# Tuning an antibody against adrenodoxin-like protein

The starting design was an antibody Fv, a pair of heavy-chain and light-chain variable domains, modelled across an acidic helix and the neighbouring loops of adrenodoxin-like protein. All structures and binding changes described here were computed, not measured in the lab.

Target sequence: MKEVTLHFFDKDSNKITVQATVGLSILEIARKFHIPIEGACEGALACSTCHIILEQETYAKLSKPSSEEDDMLDLAFGLTSTSRLGCQVIVTPELNNAIIKLPRCTRNMLI

Starting design: VH: EVQLVESGGGLVKPGGSLRLSCAASGFTLSDALSNWVRQAPGKGLEWVGRIKRKIRSQPTDYAAPVKGRFTISRDDSKNTLYLQMNSLKSEDTAVYYCTTLVDDIEREERFNYWGQGTLVTVSS VL: QSVLTQPPSVSGAPGQRVTISCTGSSSYNFGRNIVYWYQQLPGTAPKLIIYGANIRPSGVPDRFSASKSGPSASLAITGLQAEDEADYYCQSVPIGRGRPSVFGTGTKVTVL

A model of the two together, with the target as the first chain:
């Protein structure tokens, strides 16, 4: 499958639904569709500004975060049990209809 | 409202063991970034170790002088952080603090709390 | 073992500006490390006064600010007041498993 449907919810709970290309990161998809996500480190694992929050069933379908991602996430403001860094999550066909929430923090809280 | 209270300090001989407790109230400890920090009398601050938040995992990291001798754990049912100290040495003599960073989503603020410390004296 | 060096003491008259450096060894680079700053009044536990890039917790006066450039971080106190007399510590929190956090050596600020 070449594209899947993703449902983004921004910090104000506005829903933005897009057709996402398989193989791109969630950060790349969000930028393509002008979804308001930070990305200060441009995917370099140097910050937590691309912090996203997933539903449990979506989270369970992903490979586990690398130790580097997990260390960065532990520092993130507003961390949840289903948090990931959007630059590290690659769109796969299994993510069709996934719900992606943006955290409520509006500033770079890199610890 | 928020409190961290360390306990379990005292006098112990070299080679002995001691367990410090840090009881938290006013917030859920397992959601907080938690550290142990020590300060020898008249000296500066020294980081001892940390434990990750429960919502990801609970791996621990330690400073080199204590690695293999000290163990950090957390009992979520008691909202309490622990520091188990084994094979104590005179250079471990210090006031031991627990310290936490707690996120307040609504205020978009990260709060830092410290206990008042508990003294550990390692002496013959 | 990493060492973060701070001047042992700095002093200033009321109303003046003082700065406190926090520098790693010549081969040490703060890189992606996070730098926090703490104030410790005599006989008390430390208090966080700067975190993140330059964020002051609620209740910390805006006369406290911090910066980081290359191998150095710096805390500035403007409008120095008697209550600012304390020990100050930087803390580097490196990103990654097995990398210890390190406090600076501490700086005593004296108000003349």
């Amino acid at each position: 499958m070449k594209e899947v449907t993703l449902h983004f919810f921004d910090k104000d709970s506005n829903k933005i639904t897009v057709q996402a290309t398989v193989g791109l990161s969630i950060l790349e998809i969000a930028r393509k569709f002008h979804i308001p996500i930070e990305g200060a480190c441009e995917g370099a694992l140097a910050c937590s500004t691309c912090h996203i929050i997933l539903e449990q069933e979506t989270y369970a379908k992903l490979s586990k975060p690398s130790s580097e991602e997990d260390d960065m996430l532990d520092l993130a403001f507003g961390l949840t049990s289903t948090s990931r860094l959007g630059c590290q999550v690659i769109v796969t066909p299994e993510l069709n209809n996934a719900i992606i929430k943006l955290p409520r923090c509006t500033r770079n809280m890199l610890i | 409202e928020v409190q961290l209270v360390e306990s379990g300090g005292g006098l112990v001989k070299p080679g002995g063991s001691l367990r410090l407790s840090c009881a938290a109230s006013g917030f859920t400890l397992s959601d907080a970034l938690s550290n142990w920090v020590r300060q020898a009398p008249g000296k500066g601050l020294e980081w001892v170790g940390r434990i990750k938040r429960k919502i990801r995992s609970q791996p621990t990291d330690y400073a080199a002088p204590v690695k293999g001798r000290f163990t950090i754990s957390r009992d979520d049912s008691k909202n309490t952080l622990y520091l188990q100290m084994n094979s104590l040495k005179s250079e471990d003599t210090a006031v031991y603090y627990c310290t936490t960073l707690v996120d307040d989503i609504e205020r978009e603020e990260r709060f830092n709390y410290w206990g008042q410390g508990t003294l550990v004296t390692v002496s013959s | 073992q990493s060492v973060l060096t701070q001047p042992p003491s700095v002093s200033g008259a009321p109303g003046q500006r003082v700065t406190i450096s926090c520098t790693g060894s010549s081969s040490y680079n703060f890189g992606r490390n996070i730098v926090y700053w703490y104030q410790q009044l005599p006989g008390t536990a430390p208090k966080l006064i700067i975190y993140g890039a330059n964020i002051r917790p609620s209740g910390v006066p805006d006369r406290f600010s911090a910066s980081k450039s290359g191998p150095s971080a710096s805390l500035a106190i403007t409008g120095l007041q008697a209550e600012d007399e304390a020990d100050y510590y930087c803390q580097s929190v490196p990103i990654g498993r097995g990398r210890p956090s390190v406090f600076g050596t501490g700086t005593k600020v004296t108000v003349l």

Residues are numbered sequentially along each chain, not by an antibody scheme.

At the target helix, heavy-chain K52, R53 and R56 formed salt bridges among D70, D71 and D74, while light-chain I95 lay against M72 and L75. Just beyond it, heavy-chain D103 and R110, both in the CDR-H3 loop, hydrogen-bonded to the target backbone between L75 and G78. The light chain also reached M109 and I111 in the target's C-terminal tail.

Each round made one substitution in the parent, meaning the best design up to that point.

## Round 1: Heavy-chain position 107

Changing R to T at heavy-chain position 107 was predicted to be damaging, so the starting design remained the parent. Neither residue made a lasting contact with the target from this CDR-H3 position. Elsewhere, the light chain rearranged its contacts with the target's tail, and target D74 lost its contact with heavy-chain L33 and its hydrogen bond to the backbone of heavy-chain R53. The effect may have been indirect, perhaps through loop shape.

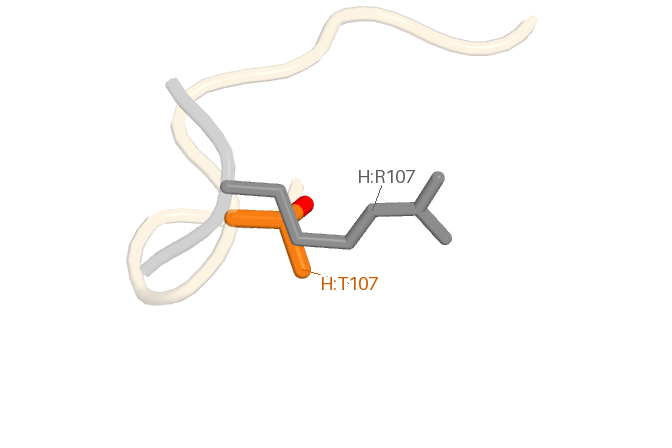
R to T at heavy-chain position 107, with the old side chain gray and the new one orange; target residues, blue in close-ups, are too distant to appear here. In every panel, a dashed line is a polar contact in that particular model; some don't hold up in repeat predictions, and the text doesn't count them.

## Round 2: Heavy-chain position 33

With L to R at heavy-chain position 33, predicted binding was reduced, and the parent was kept. This CDR-H1 leucine had rested against target D74. Arginine formed a salt bridge with that aspartate and a hydrogen bond to its backbone, but the bond from the heavy-chain R53 backbone to D74 disappeared. Although the charges matched, the longer side chain may have disturbed a neighbour that already engaged D74 well.

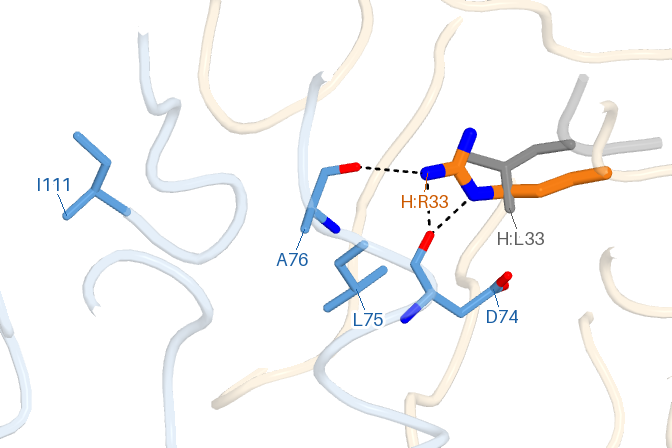
L to R at heavy-chain position 33, beside target D74, L75, A76 and I111.

## Round 3: Heavy-chain position 52

The substitution K to F at heavy-chain position 52 improved the modelled interface and gave a new parent. In CDR-H2, the lysine had formed salt bridges with target D70 and D71. Phenylalanine gave these up but still lay against D71 and D74. Meanwhile, light-chain R97 gained a salt bridge to target D71, and heavy-chain R53 settled against D74. Exposed salt bridges compete with water, so a rigid ring covering the helix, with an arginine taking over the pairing at D71, may have been the better arrangement.

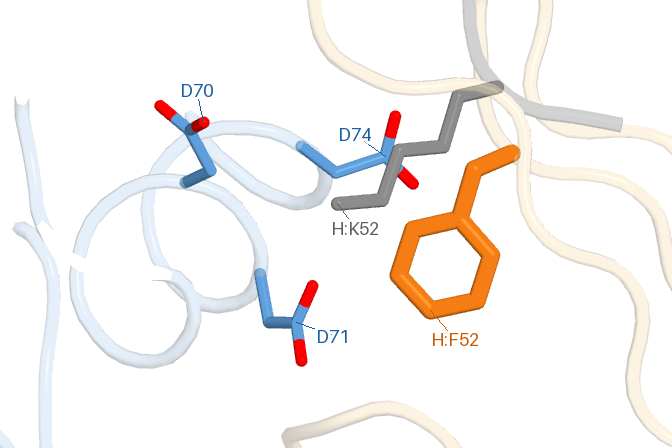
K to F at heavy-chain position 52, with target D70, D71 and D74.

## Round 4: Light-chain position 55

Going from I to T at light-chain position 55 left predicted binding essentially unchanged, and the parent stayed. The CDR-L2 isoleucine had touched target R107 and M109, whereas the smaller, more polar threonine only grazed R107. Those nonpolar contacts apparently contributed little.

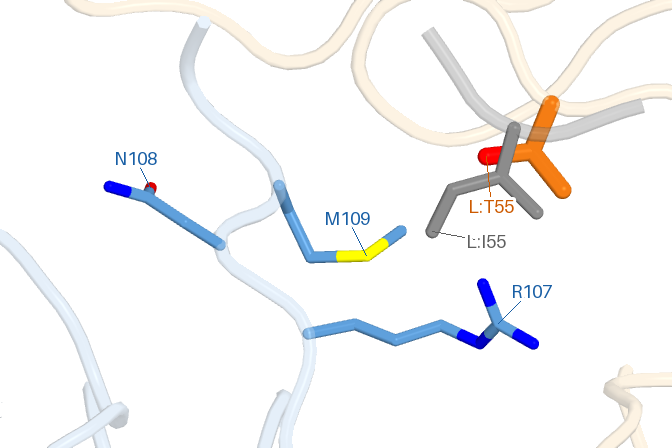
I to T at light-chain position 55, near target R107, N108 and M109.

## Round 5: Heavy-chain position 56

After R to Y at heavy-chain position 56, the modelled interface deteriorated, and the substitution was dropped. Arginine had supplied a salt bridge to target D70 and a hydrogen bond to target Y59. Tyrosine found no consistent partner, and neighbouring heavy-chain I55 lost contact with target L79. New contacts at the target's tail did not compensate, which suggests that a long, positive side chain suited this acidic end of the site.

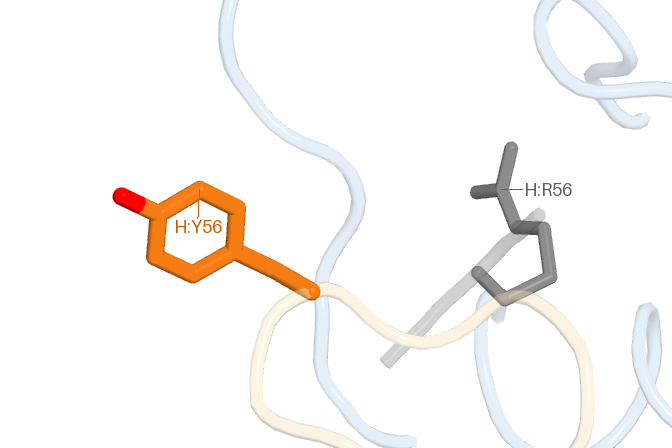
R to Y at heavy-chain position 56, with the old binder laid onto the new pose and no target residue close enough to draw.

## Round 6: Light-chain position 51

Changing Y to E at light-chain position 51 was predicted to be advantageous, and it joined heavy-chain F52 in the parent. This framework tyrosine had only brushed target M109. Glutamate made fuller contact with M109 and formed a salt bridge with target R107. Heavy-chain R110 also came against target R107, and light-chain I34 against M109. Giving the target's arginine an acidic partner probably helped seat the tail between the antibody chains.

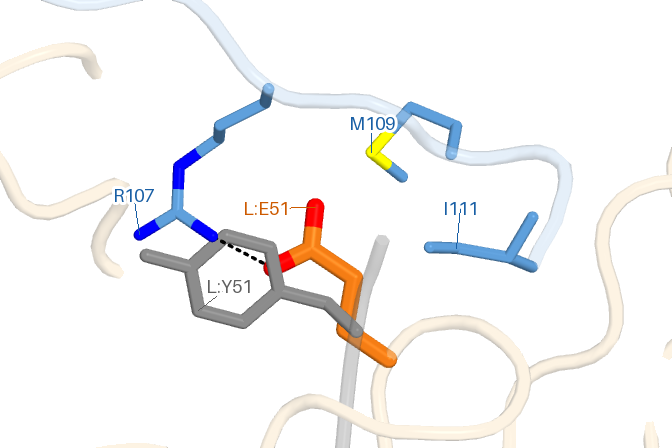
Y to E at light-chain position 51, with target R107, M109 and I111.

## Round 7: Light-chain position 55

The substitution I to S at light-chain position 55 was predicted to be tolerated, with no clear gain, and was not carried forward. In this parent the isoleucine scarcely reached target R107. Serine hydrogen-bonded to it, while elsewhere heavy-chain R56 lost a contact with target Y59. As with threonine, the side chain here seemed to matter little, possibly because the new bond merely replaced one to water.

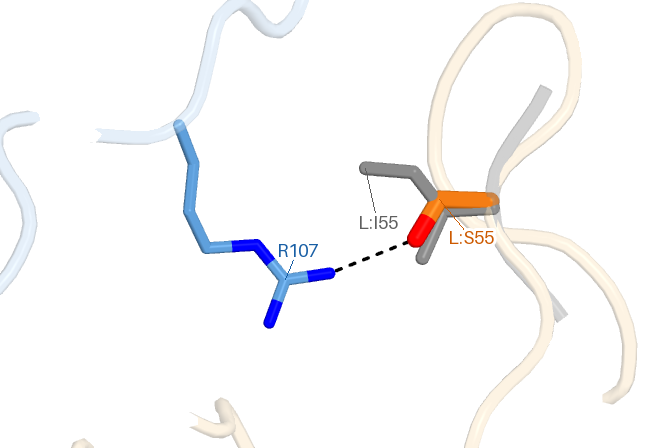
I to S at light-chain position 55, beside target R107.

## Round 8: Heavy-chain position 105

With I to Y at heavy-chain position 105, predicted binding was reduced, so isoleucine stayed. Both residues lay against target F77, and tyrosine also reached target R104 and hydrogen-bonded to its backbone. The contacts alone did not explain the decline, though fitting a larger ring into CDR-H3 may have carried a cost.

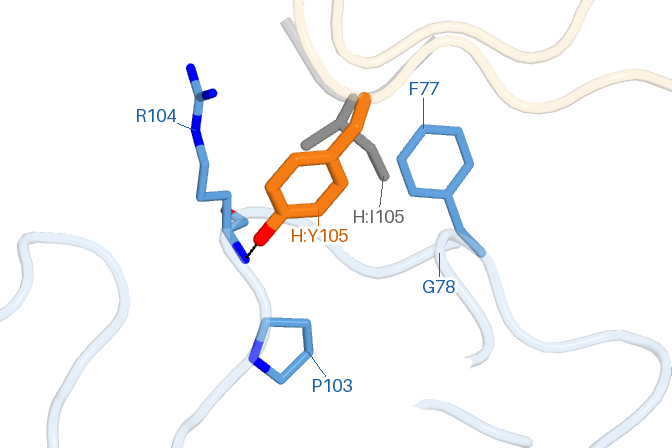
I to Y at heavy-chain position 105, with target F77, G78, P103 and R104.

## Round 9: Heavy-chain position 55

Going from I to Y at heavy-chain position 55 improved predicted binding, and this design became the parent. Tyrosine covered the same target residues as isoleucine had, L79, T80 and S81, while heavy-chain R56 lost touch with target Y59. No new partner accounted for the gain. One possibility is that isoleucine, which branches right beside the backbone, fitted less comfortably against this target loop.

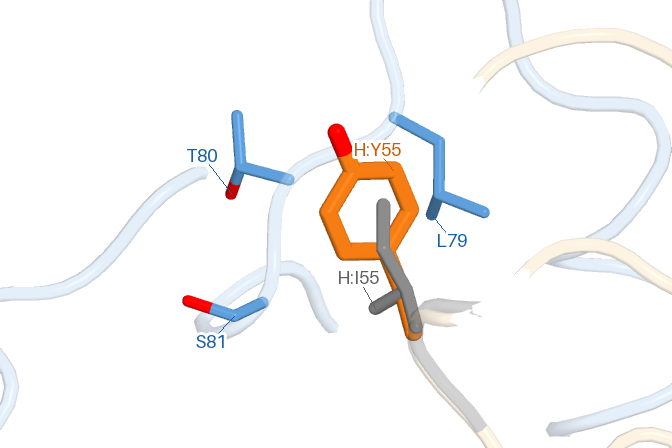
I to Y at heavy-chain position 55, against target L79, T80 and S81.

## Round 10: Heavy-chain position 55

After Y to L at heavy-chain position 55, predicted binding was about the same, and the parent kept its tyrosine. Leucine preserved the contacts with target L79, T80 and S81, so neither the ring nor its hydroxyl appeared necessary. Leucine and tyrosine both branch farther from the backbone than isoleucine, consistent with a preference based on shape.

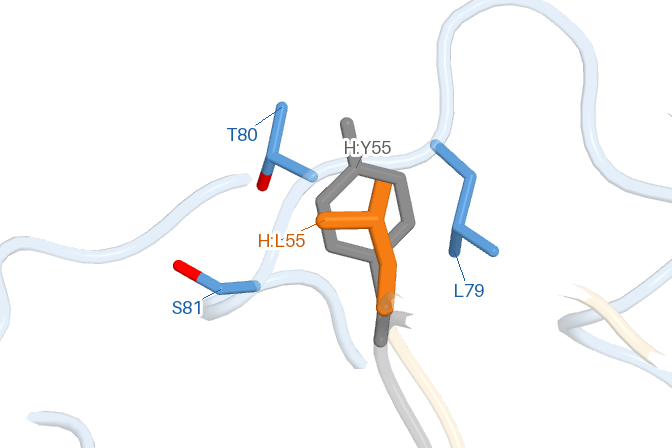
Y to L at heavy-chain position 55, against target L79, T80 and S81.

## Round 11: Light-chain position 51

Changing E to Y at light-chain position 51, a return to the starting residue, was predicted to be damaging. The salt bridge to target R107 and the contact with M109 vanished, leaving tyrosine only skimming R107. Heavy-chain R110 also drew away from target R107, and heavy-chain E108 no longer rested on target R104. Glutamate was retained, and the reversal supported the idea that its charge pairing mattered.

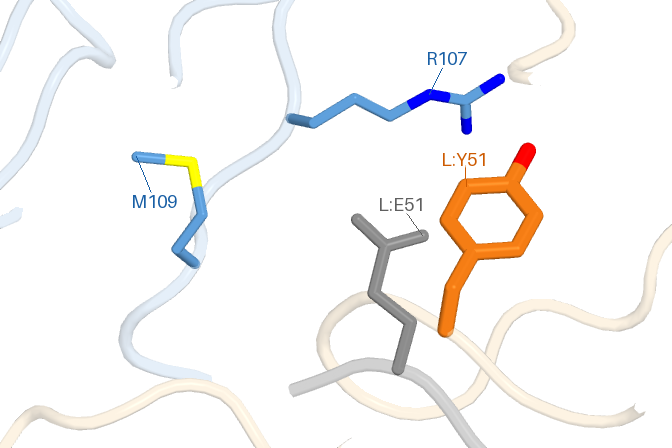
E to Y at light-chain position 51, near target R107 and M109.

## Round 12: Heavy-chain position 103

With D to T at heavy-chain position 103, the modelled interface deteriorated sharply, and the parent stood. Threonine still touched target F77 but lacked the aspartate's hydrogen bond to the G78 backbone. Heavy-chain R110 also lost its bond to the target A76 backbone, and target R104 switched its salt bridge from heavy-chain E108 to E106. A carboxylate is a good acceptor for a backbone NH, and this one may have both anchored CDR-H3 and organised its other contacts.

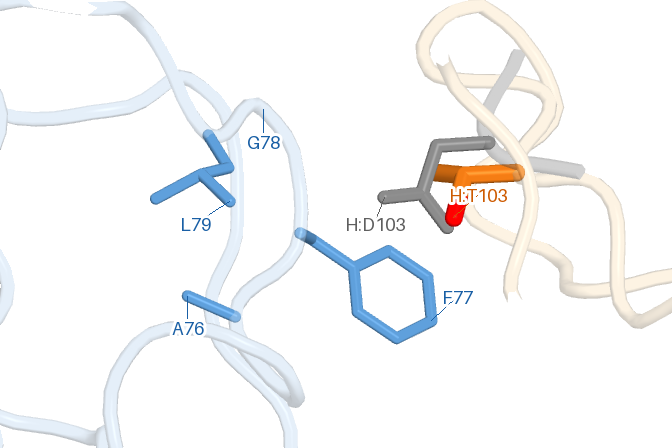
D to T at heavy-chain position 103, with target A76, F77, G78 and L79.

## Round 13: Heavy-chain position 110

The substitution R to L at heavy-chain position 110 reduced predicted binding and was set aside. Arginine had hydrogen-bonded to the backbone of target L75 and A76 while lying against target R107. Leucine, whose side chain cannot donate hydrogen bonds, made only glancing contact with target F77, R107 and M109. Heavy-chain L33, F52 and R53 also lost contacts on the helix, suggesting that the disturbance spread beyond CDR-H3.

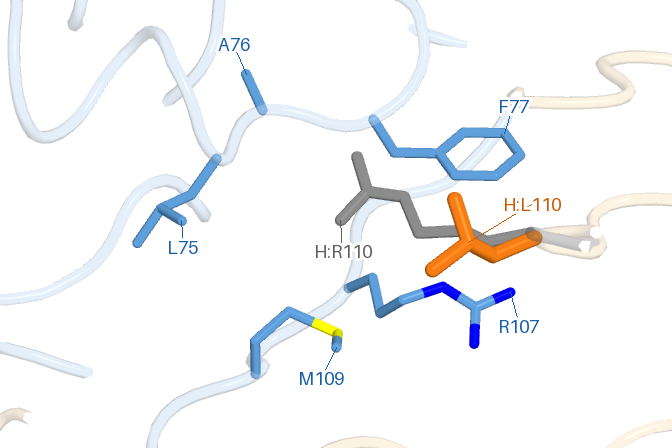
R to L at heavy-chain position 110, with target L75, A76, F77, R107 and M109.

## Round 14: Light-chain position 51

Going from E to W at light-chain position 51 was predicted to be damaging, so glutamate stayed. Tryptophan lay against both target R107 and M109 but could not form the salt bridge, and a backbone hydrogen bond between light-chain A53 and target I111 was lost. With both aromatic residues trailing glutamate, negative charge appeared more useful here than surface area.

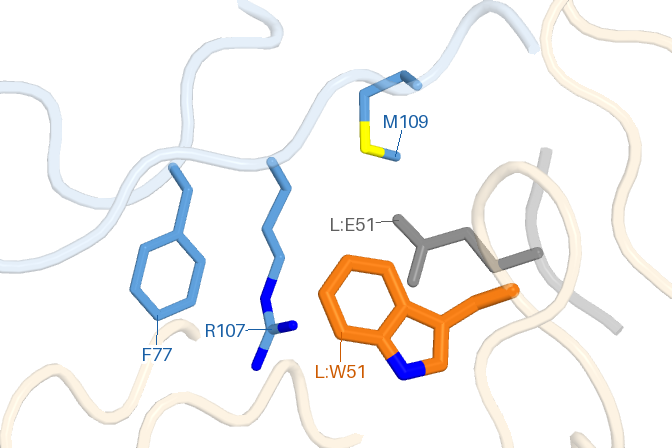
E to W at light-chain position 51, near target F77, R107 and M109.

## Round 15: Heavy-chain position 106

After E to W at heavy-chain position 106, the modelled interface deteriorated, leaving the parent in place. Glutamate had hardly touched target R104. Tryptophan leaned against it, but heavy-chain E108 ceased to do so, and light-chain A53 lost its backbone bond to target I111. The ring may have displaced a useful neighbour while removing negative charge near a basic stretch of the target.

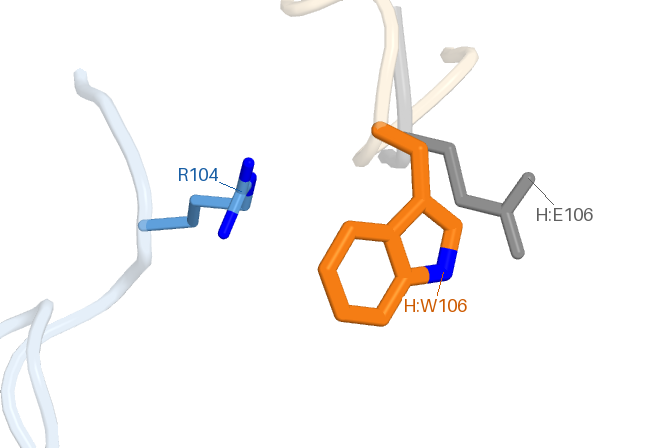
E to W at heavy-chain position 106, beside target R104.

## Round 16: Heavy-chain position 110

Changing R to G at heavy-chain position 110 greatly reduced predicted binding, and arginine was kept. The hydrogen bonds to the backbone of target L75 and A76 disappeared, leaving faint contact with target F77 and R107. A new salt bridge from heavy-chain D103 to target R107 did not make up for this. Glycine probably cost more than leucine because it also left a gap and loosened the loop.

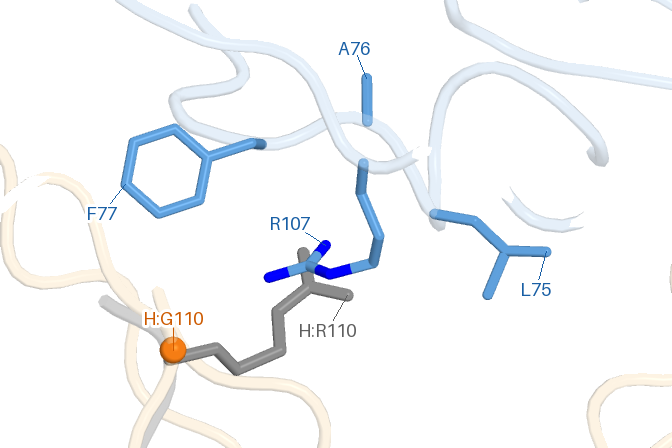
R to G at heavy-chain position 110, with target L75, A76, F77 and R107.

## Round 17: Heavy-chain position 33

The substitution L to W at heavy-chain position 33 was predicted to be damaging and was not adopted. Tryptophan kept leucine's contact with target D74, added a hydrogen bond to it and reached L75. However, heavy-chain F52 lost contact with target D71, and heavy-chain R53 lost its close fit and backbone bond to D74. Like arginine here, the larger residue seemed to gain contacts at its neighbours' expense.

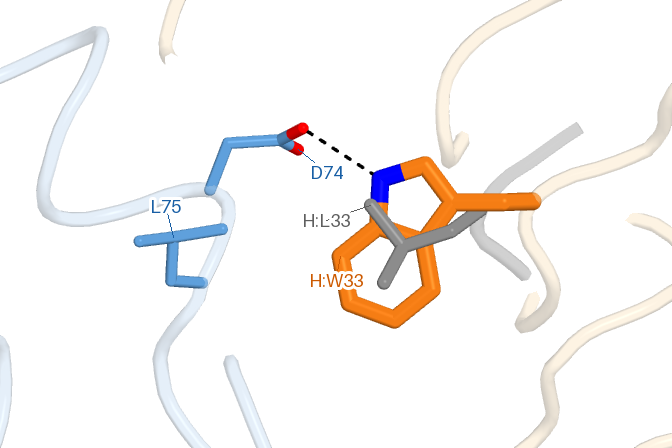
L to W at heavy-chain position 33, beside target D74 and L75.

## The best design

The best design was the parent established in round 9. It carried K to F at heavy-chain position 52, I to Y at heavy-chain position 55 and Y to E at light-chain position 51. Its predicted binding was greatly improved over the start, although confidence in the modelled interface was moderate.

Final design: VH: EVQLVESGGGLVKPGGSLRLSCAASGFTLSDALSNWVRQAPGKGLEWVGRIFRKYRSQPTDYAAPVKGRFTISRDDSKNTLYLQMNSLKSEDTAVYYCTTLVDDIEREERFNYWGQGTLVTVSS VL: QSVLTQPPSVSGAPGQRVTISCTGSSSYNFGRNIVYWYQQLPGTAPKLIIEGANIRPSGVPDRFSASKSGPSASLAITGLQAEDEADYYCQSVPIGRGRPSVFGTGTKVTVL

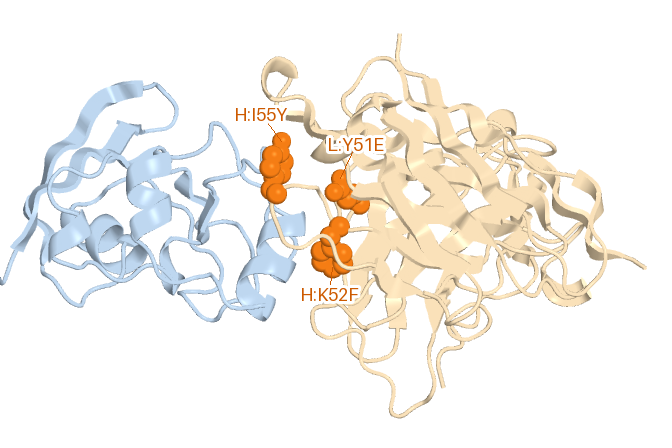
The whole final complex, with the target pale blue, the binder pale orange and the side chains that differ from the start as orange spheres.

## What this target wants from a binder

Above all, the predictions favored hydrogen bonds to the target backbone from L75 to G78, supplied by aspartate at heavy-chain position 103 and arginine at position 110. The largest losses came from substitutions at these positions.

Along the acidic helix, they favored phenylalanine over lysine at heavy-chain position 52, with heavy-chain R56 paired to target D70. Heavy-chain R53 and light-chain R97 paired with target D74 and D71, though neither was varied. Against target L79 to S81, tyrosine or leucine suited heavy-chain position 55. At the tail, glutamate was preferred at light-chain position 51, opposite target R107, while light-chain position 55 accepted isoleucine, threonine or serine.

The predictions argued against aromatic replacements for the charged residues at heavy-chain position 56 and light-chain position 51, and against extra bulk at heavy-chain positions 33, 105 and 106, where larger side chains made new contacts yet reduced predicted binding. They also favored keeping heavy-chain R107, even though it had no lasting contact with the target.